Sequence changes in a minibinder modelled against a bacterial cupin protein

The target was a bacterial cupin type-2 domain-containing protein.

Target sequence: MNEVIMSKKNKSLVVKASEGDAFWQPGTIKGNCIAIKVSPWNIPLTGHTVFLHELPKNGTVGEHAHEKEEEIFICLEGKGTITIDDKDFLFRQHDVAYIAPYSKHKIRATSDSPLKYMVIISPTGLEERLKLMGIERKSLNEAPPEPFDSNIGRQDTHGVIKR

Starting minibinder, the first parent sequence: MSKYLTNQELLEKLEDPEFLKEERKKLKEYAEEVKKATGKKEVSLKDLEKYAREQARKSPELVKKYEEAFAILRTFYIGKFMGYFEDIEEDD

Structure prediction before any mutation:
């Protein structure tokens, strides 16, 4: 084992609100966006991916589940409805949702201002889908593109995502 | 189907010279694909990422191929952070 490599550790850092590679997400409305704050792509030894999700009014994340991942959603601004295993919950500022593996979930933003929430996922890896299927947002004040389709997102909304 | 390597598994494989050699070969082959398709003389890791996104959006049949491209890119981004592949340049 190479001792130089074994001495490497993740570097503690703060990712500022304006930082993090961001990607417009496909769907029927514009403005659905994620900004990746923490993932193996910037913190190699992290056990978690962390991203900010912005869903404009009527924006949705379609129903799905994950075989291996657990997720924590933390509402920061706006509000919506989260459905977990067919039960609806109001999801508003400072509410926390825990999503176990295999639990079906979907989200709909209902406030006039965007629903903004932090997502924490473990184990890592699902951020690659978000990066692959999105369009890079190059700056915070970039206007959202027109709605666009994804070959992955819609096909996975009714099933268990396996890795 | 490609197997997703966990962070720990990838870090262990980065110590294997044969793995590094194979991953360099994969990146070179992918970079040549992108140069040919785009006409660019040189391509960055960010260019390769962008190309994969553009191709995956074209049809369902291309998604798996470009997910595999992303796995290659993940290896290089993580490897560079850990002190491997320092001769590979990133776009700013």
């Amino acid at each position: 084992m190479n001792e130089v490599i074994m001495s490497k550790k993740n570097k503690s850092l703060v990712v500022k609100a304006s930082e993090g590679d961001a990607f417009w997400q496909p769907g029927t409305i514009k403005g659905n966006c994620i900004a990746i704050k923490v993932s193996p792509w910037n913190i190699p030894l992290t056990g978690h991916t962390v991203f900010l999700h912005e869903l404009p009014k009527n924006g949705t994340v379609g129903e799905h589940a994950h075989e291996k991942e657990e997720e924590i959603f933390i509402c920061l601004e706006g509000k919506g409805t989260i459905t977990i295993d067919d039960k609806d919950f109001l999801f508003r500022q400072h509410d926390v949702a825990y999503i176990a593996p295999y639990s079906k979930h979907k989200i709909r933003a209902t406030s006039d201002s965007p629903l903004k929430y932090m997502v924490i996922i473990s184990p890592t890896g699902l951020e690659e889908r978000l990066k692959l299927m999105g369009i890079e947002r190059k700056s915070l004040n970039e206007a959202p593109p027109e709605p666009f389709d994804s070959n992955i997102g819609r096909q996975d909304t009714h099933g268990v995502i396996k890795r | 189907m490609s197997k997703y390597l966990t962070n720990q598994e990838l870090l262990e494989k980065l110590e294997d010279p044969e793995f590094l050699k194979e991953e360099r070969k994969k990146l070179k082959e992918y970079a040549e694909e992108v140069k040919k398709a785009t006409g660019k003389k040189e391509v960055s890791l960010k260019d390769l990422e962008k190309y994969a996104r553009e191709q995956a959006r074209k049809s369902p049949e291309l998604v798996k191929k470009y997910e595999e491209a992303f796995a290659i890119l993940r290896t290089f981004y993580i490897g560079k952070f850990m002190g491997y592949f320092e001769d590979i340049e990133e776009d700013d």

All structures and binding changes were computed rather than measured, and reflect how favorable each variant's predicted interface appeared.

Arg53Ile with Phe81Tyr was predicted to destabilize the complex greatly. In binder helix 3, Arg53 had packed against target Phe23, Lys131 and Leu132 and formed a salt bridge with Glu136, whereas the short, uncharged isoleucine only grazed Lys131 and Leu132. Tyr81, in helix 4, added contacts with target Lys9 and Leu45, so the loss of arginine seemed the likelier cause. The parent sequence was retained.

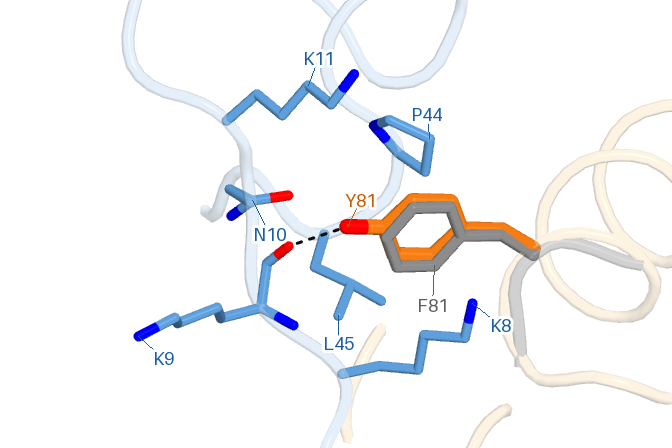
Phe81Tyr near target Lys9, Pro44 and Leu45, with the old binder laid onto the new pose (old side chain gray, new orange, target residues blue). In every panel, a dashed line is a polar contact in that particular model; only those that persist from model to model count as bonds in the text.

Following Ala56Leu and Pro60Gln, predicted binding was greatly reduced, and both were discarded. Binder Ala56 (helix 3) had rested on target Leu132, and Pro60 (helix 4) on Asn151. The new contacts were unknown, although a bulkier leucine or the loss of the rigid proline could have disturbed the fit.

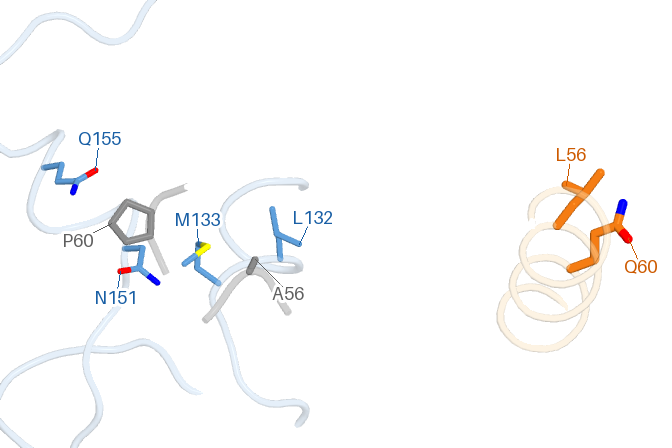
Ala56Leu and Pro60Gln laid onto the earlier pose, near target Leu132 and Asn151.

Glu49Thr with Arg57Ile was expected to lower affinity sharply and was not kept. In binder helix 3, Glu49 had paired with target Lys131, while Arg57 had hydrogen-bonded to the Gly134 backbone and packed against Ile135. Neither replacement could supply the same charge or reach, but the variant could not be placed reliably on the target.

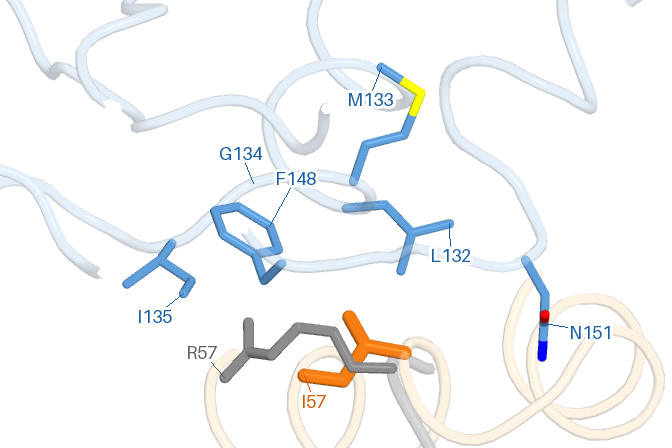
Arg57Ile near target Gly134, Ile135 and Asn151.

The Glu49Phe, Leu73Val variant showed essentially unchanged predicted binding, and the parent sequence stood. Binder position 49 traded its salt bridge for packing against target Trp41, while the shortened residue 73 in helix 4 lost contact with that tryptophan. The new aromatic contact may have offset the losses.

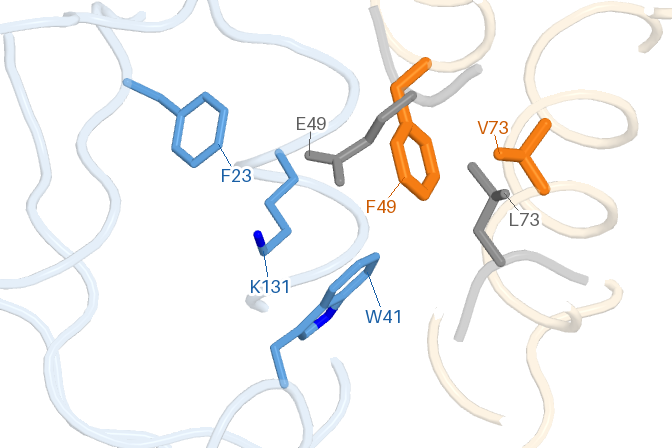
Glu49Phe and Leu73Val near target Trp41 and Lys131.

The predicted effect of Thr6Ser with Leu20Arg was stronger binding, and this variant became the parent sequence. Neither binder position, one in the N-terminal loop and the other in helix 2, touched the target steadily before or after. New contacts appeared elsewhere, including binder Glu49 with target Trp41, but the contacts offered no direct explanation for the gain.

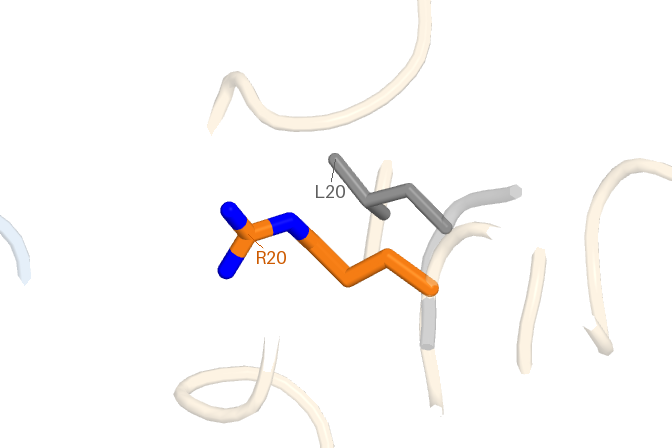
Leu20Arg, with no target residue close enough to be drawn.

Ile78Val with Met82Leu was predicted to stabilize the complex, and both changes were carried forward. In binder helix 4, Ile78 had by then only brushed target Pro44, whereas Val78 packed against Pro44 and Leu45. Residue 82 exchanged a marginal contact with target Lys8 for one with Leu45. Compact aliphatic side chains may have suited this nonpolar stretch of loop.

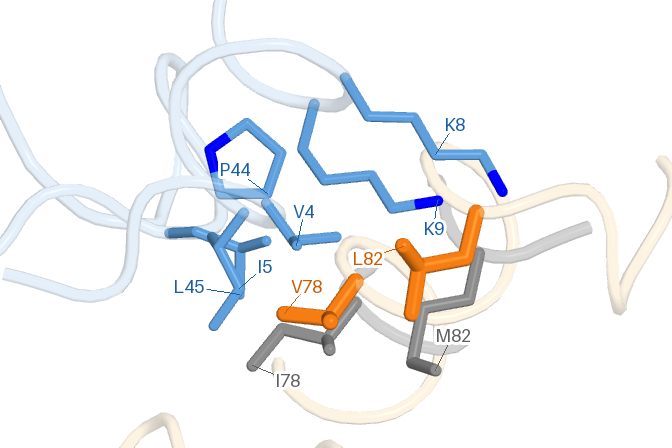
Ile78Val and Met82Leu near target Lys8, Pro44 and Leu45.

Following Pro60Tyr and Val63Ala, modelled binding was much reduced, and the pair was dropped. In binder helix 4, Pro60 had packed against target Asn151, and Val63 against Asn151 and Ile152. Tyr60 instead met Asp156, and Ala63 met Met133. Losing the original fit against this target loop was a plausible cause.

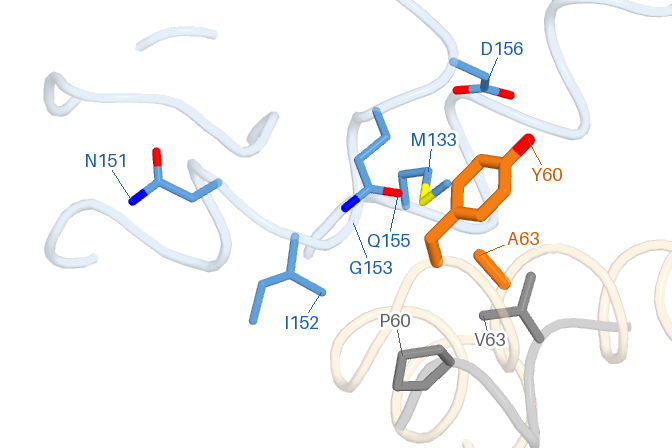
Pro60Tyr and Val63Ala near target Met133, Asn151, Ile152 and Asp156.

Glu49Ser with Arg53Ile was expected to lower affinity markedly and was set aside. The small serine lost the contacts of binder Glu49 with target Trp41 and Lys131. Ile53 still packed against target Leu132 but lacked arginine's contact with Phe23 and its hydrogen bond to the Lys131 backbone. Both side chains were probably too short to replace these interactions.

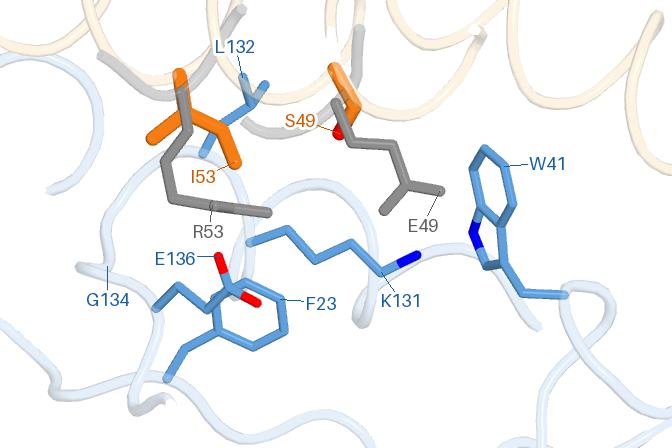
Glu49Ser and Arg53Ile near target Phe23, Trp41, Lys131 and Leu132.

The Arg53Ile, Phe70Met variant showed far poorer predicted binding and was not adopted. Binder Ile53 packed only against target Lys131. In helix 4, the ring of Phe70 had spanned target Trp41, Glu128, Lys131 and Leu132, whereas the slimmer methionine reached only Trp41. Either loss could have contributed.

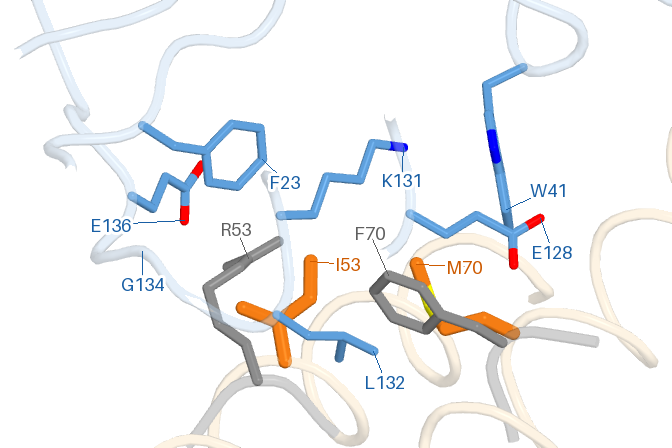
Arg53Ile and Phe70Met near target Trp41, Glu128, Lys131 and Leu132.

The computed effect of Arg53Tyr with Val78Thr was much weaker binding, so the parent sequence was kept. Binder Tyr53 packed against target Lys131 and Leu132 but lost Phe23 and the backbone hydrogen bond, suggesting that bulk could not substitute for arginine. Thr78 kept target Leu45 but lost Pro44, perhaps because its hydroxyl suited that nonpolar surface less well.

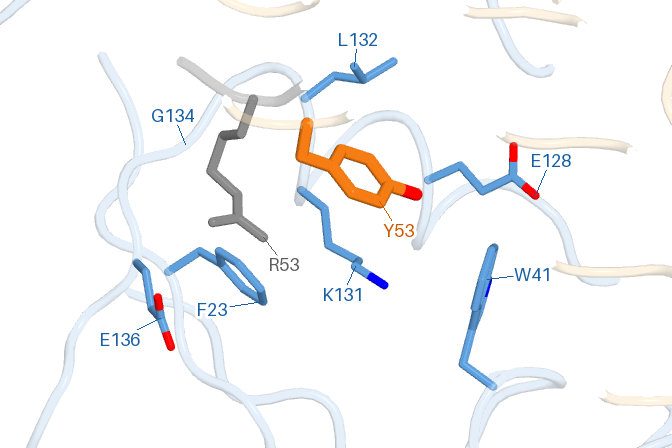
Arg53Tyr near target Phe23, Lys131 and Leu132.

Gln8Asn with Arg57Glu was predicted to destabilize the complex severely and was discarded. In binder helix 1, shortening residue 8 removed only faint contacts with target Asn2 and Ile5. Arg57 had packed against target Ile135 and Phe148, whereas glutamate hydrogen-bonded to Ser150 and the Asn151 backbone. These new bonds apparently did not compensate for arginine's long, positively charged side chain.

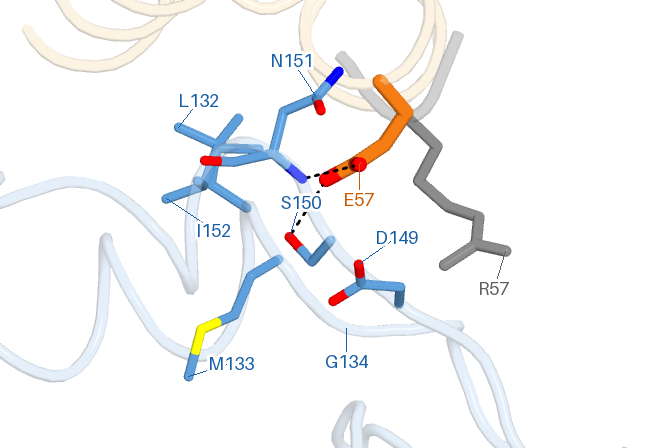
Arg57Glu near target Gly134, Ser150 and Asn151.

Following Glu49Leu and Ser59Thr, predicted binding fell steeply, and neither was retained. Binder Leu49 still touched target Trp41 but could not pair with Lys131, while loop residue 59 lay at the edge of contact with target Asn151 in both forms. The lost salt bridge was an incomplete explanation, since the earlier Phe49 variant had done without it.

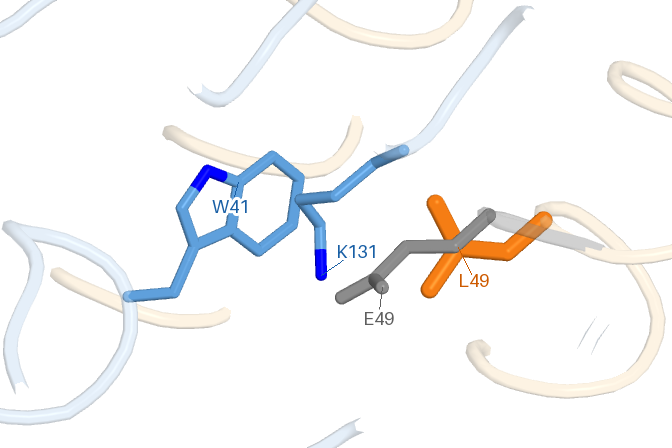
Glu49Leu near target Trp41 and Lys131.

Lys46Glu with Ala52Val was expected to lower affinity substantially and was not kept. Reversing the charge at position 46, in binder helix 3, removed a salt bridge with target Asp21 and may have introduced repulsion. Val52, in the same helix, only skimmed target Leu132, as alanine had. That salt bridge had also vanished in the Phe49 variant with no overall penalty, so the cause remained uncertain.

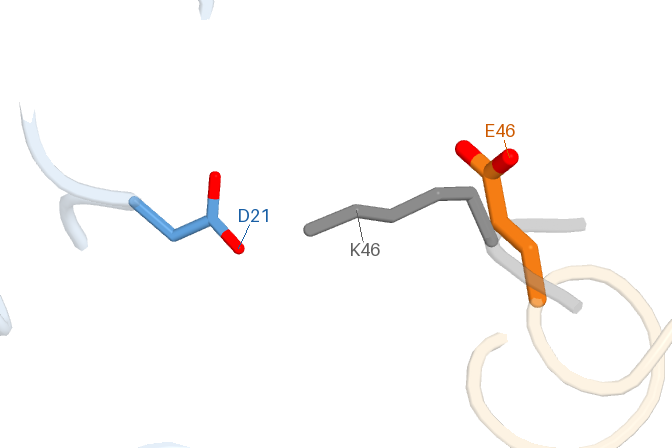
Lys46Glu near target Asp21.

The Asn7Glu, Leu73Phe variant showed about the same predicted binding and did not replace the parent sequence. In binder helix 1, Asn7 had hydrogen-bonded to the backbone of target Leu45 and Thr46. Glutamate kept the Leu45 bond, added one to Thr124 and packed against Pro40, plausibly an even exchange. Binder Phe73 lay against target Trp41, as leucine had.

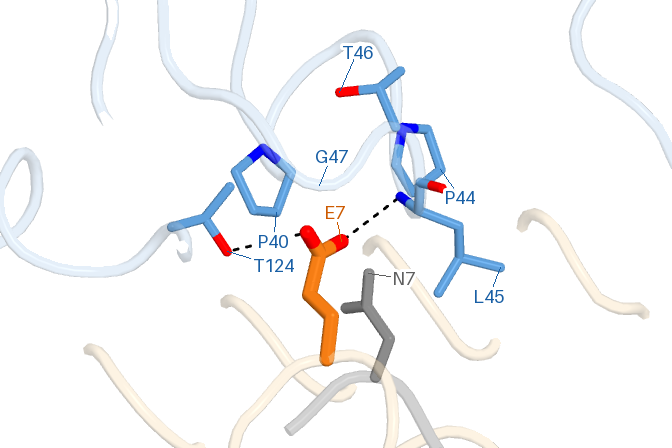
Asn7Glu near target Pro40, Leu45, Thr46 and Thr124.

The predicted effect of Glu49Met with Arg53Lys was far weaker binding, and the pair was dropped. Binder Met49 kept target Trp41 but lost the salt bridge to Lys131. Lys53 preserved the positive charge yet packed only against target Leu132, suggesting that arginine's flat, hydrogen-bonding guanidinium group mattered beyond its charge.

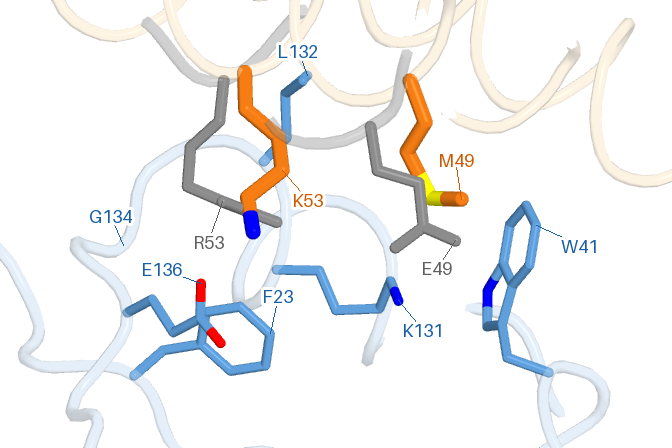
Glu49Met and Arg53Lys near target Phe23, Trp41, Lys131 and Leu132.

Leu73Phe with Tyr77Trp was predicted to destabilize the complex, and the parent sequence stood. In binder helix 4, Trp77 packed against target Trp41 as tyrosine had, but residue 73 now made only slight contact with it. Because Phe73 had been tolerated alongside Glu7, the larger ring at 77, or the two enlarged side chains together, may have crowded the site.

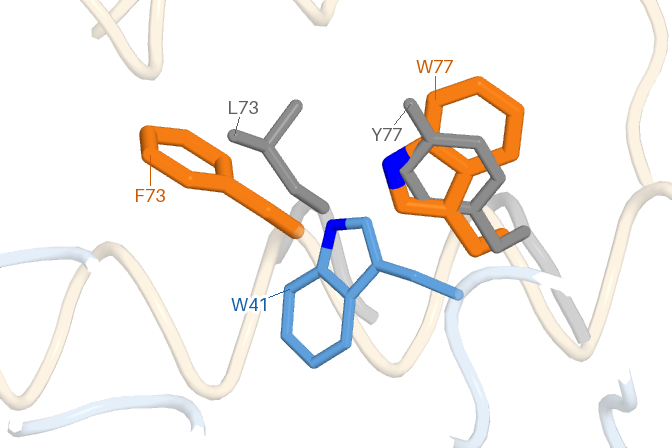
Leu73Phe and Tyr77Trp beside target Trp41.

Following Asn7Gln and Ala52Val, modelled binding was greatly reduced, and both were discarded. Binder Gln7 kept the hydrogen bond to the target Leu45 backbone but lost that to Thr46, while Val52 again hardly reached target Leu132. These modest differences did not explain so large an effect, although both variants containing Val52 had fared poorly.

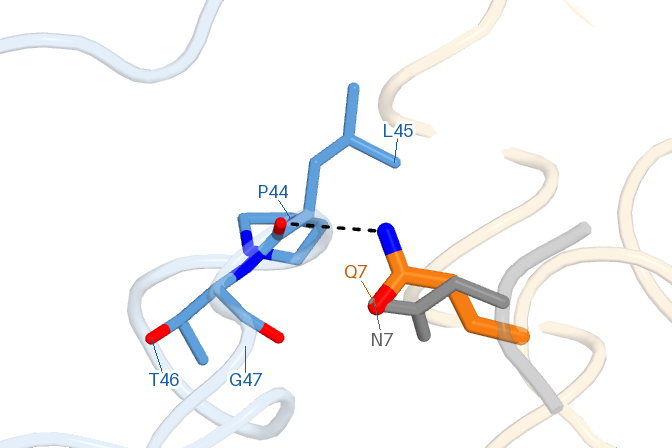
Asn7Gln near target Leu45 and Thr46.

Tyr77His with Phe81Gly was expected to raise affinity, and both changes were adopted. In binder helix 4, the smaller ring of His77 maintained packing against target Trp41. Phe81 had contacted target Lys9, Asn10, Pro44 and Leu45, whereas glycine only grazed Pro44. The pose shifted, and binder Asn7 gained contact with target Pro40 and a hydrogen bond to the Pro44 backbone. Removing bulk may have let the binder settle more favorably, though neither change was tested alone.

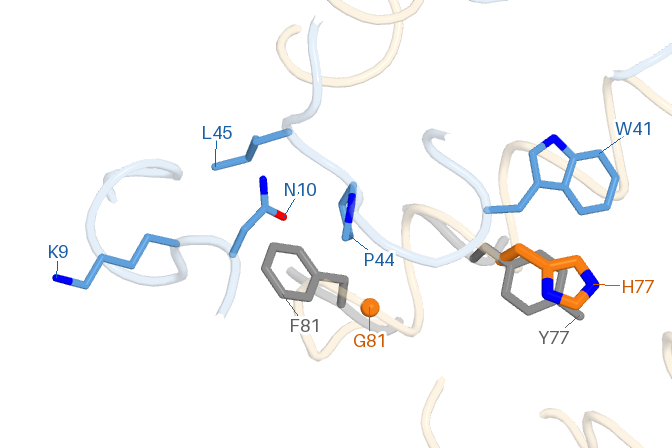
Tyr77His and Phe81Gly near target Trp41, Pro44 and Leu45.

This last variant was the best overall, carrying Thr6Ser, Leu20Arg, Tyr77His, Ile78Val, Phe81Gly and Met82Leu. Its interface was modelled with confidence, and its predicted binding was far better than that of the starting design.

Final sequence: MSKYLSNQELLEKLEDPEFRKEERKKLKEYAEEVKKATGKKEVSLKDLEKYAREQARKSPELVKKYEEAFAILRTFHVGKGLGYFEDIEEDD

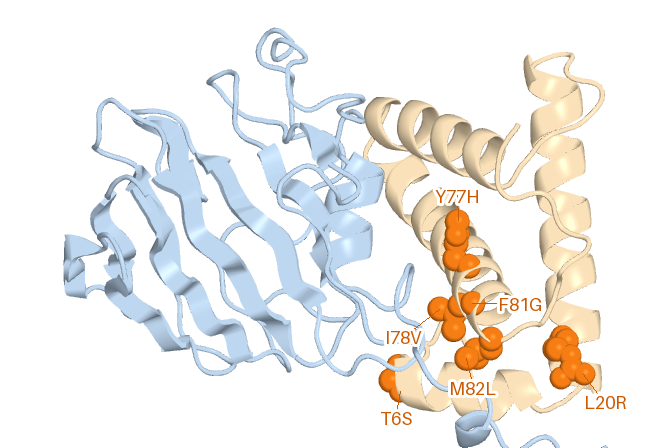
The final complex, with the target pale blue, the binder pale orange and side chains differing from the start as orange spheres.

With every change made as part of a pair, individual preferences remained inferences. The predictions favored a binder that covered the target surface around Lys131 and Leu132, using arginine at 53 to reach Phe23 and the Lys131 backbone, arginine at 57 to bond to the Gly134 backbone, a small alanine at 56, and phenylalanine at 70 to bridge across to Trp41. Binder Leu73, Arg74 and a modest ring such as His77 also packed against target Trp41. Salt bridges joined binder Glu67 to target Arg129 and Arg163, and binder Arg74 to target Glu128, which also hydrogen-bonded to binder Tyr4.

Along the target loop from Pro40 to Leu45, the predictions favored a hydrogen-bonding residue at binder position 7, aliphatic side chains at 11, 78 and 82, and, together with His77, glycine at 81. They disfavored every variant that replaced binder Arg53, Arg57 or Pro60, enlarged Ala52 or Ala56, reversed the charge at 46, or put tryptophan at 77. Replacing Glu49 was tolerated only in the phenylalanine variant. Overall, the predictions favored keeping the two helix 3 arginines and Phe70 while avoiding excess bulk toward the end of helix 4.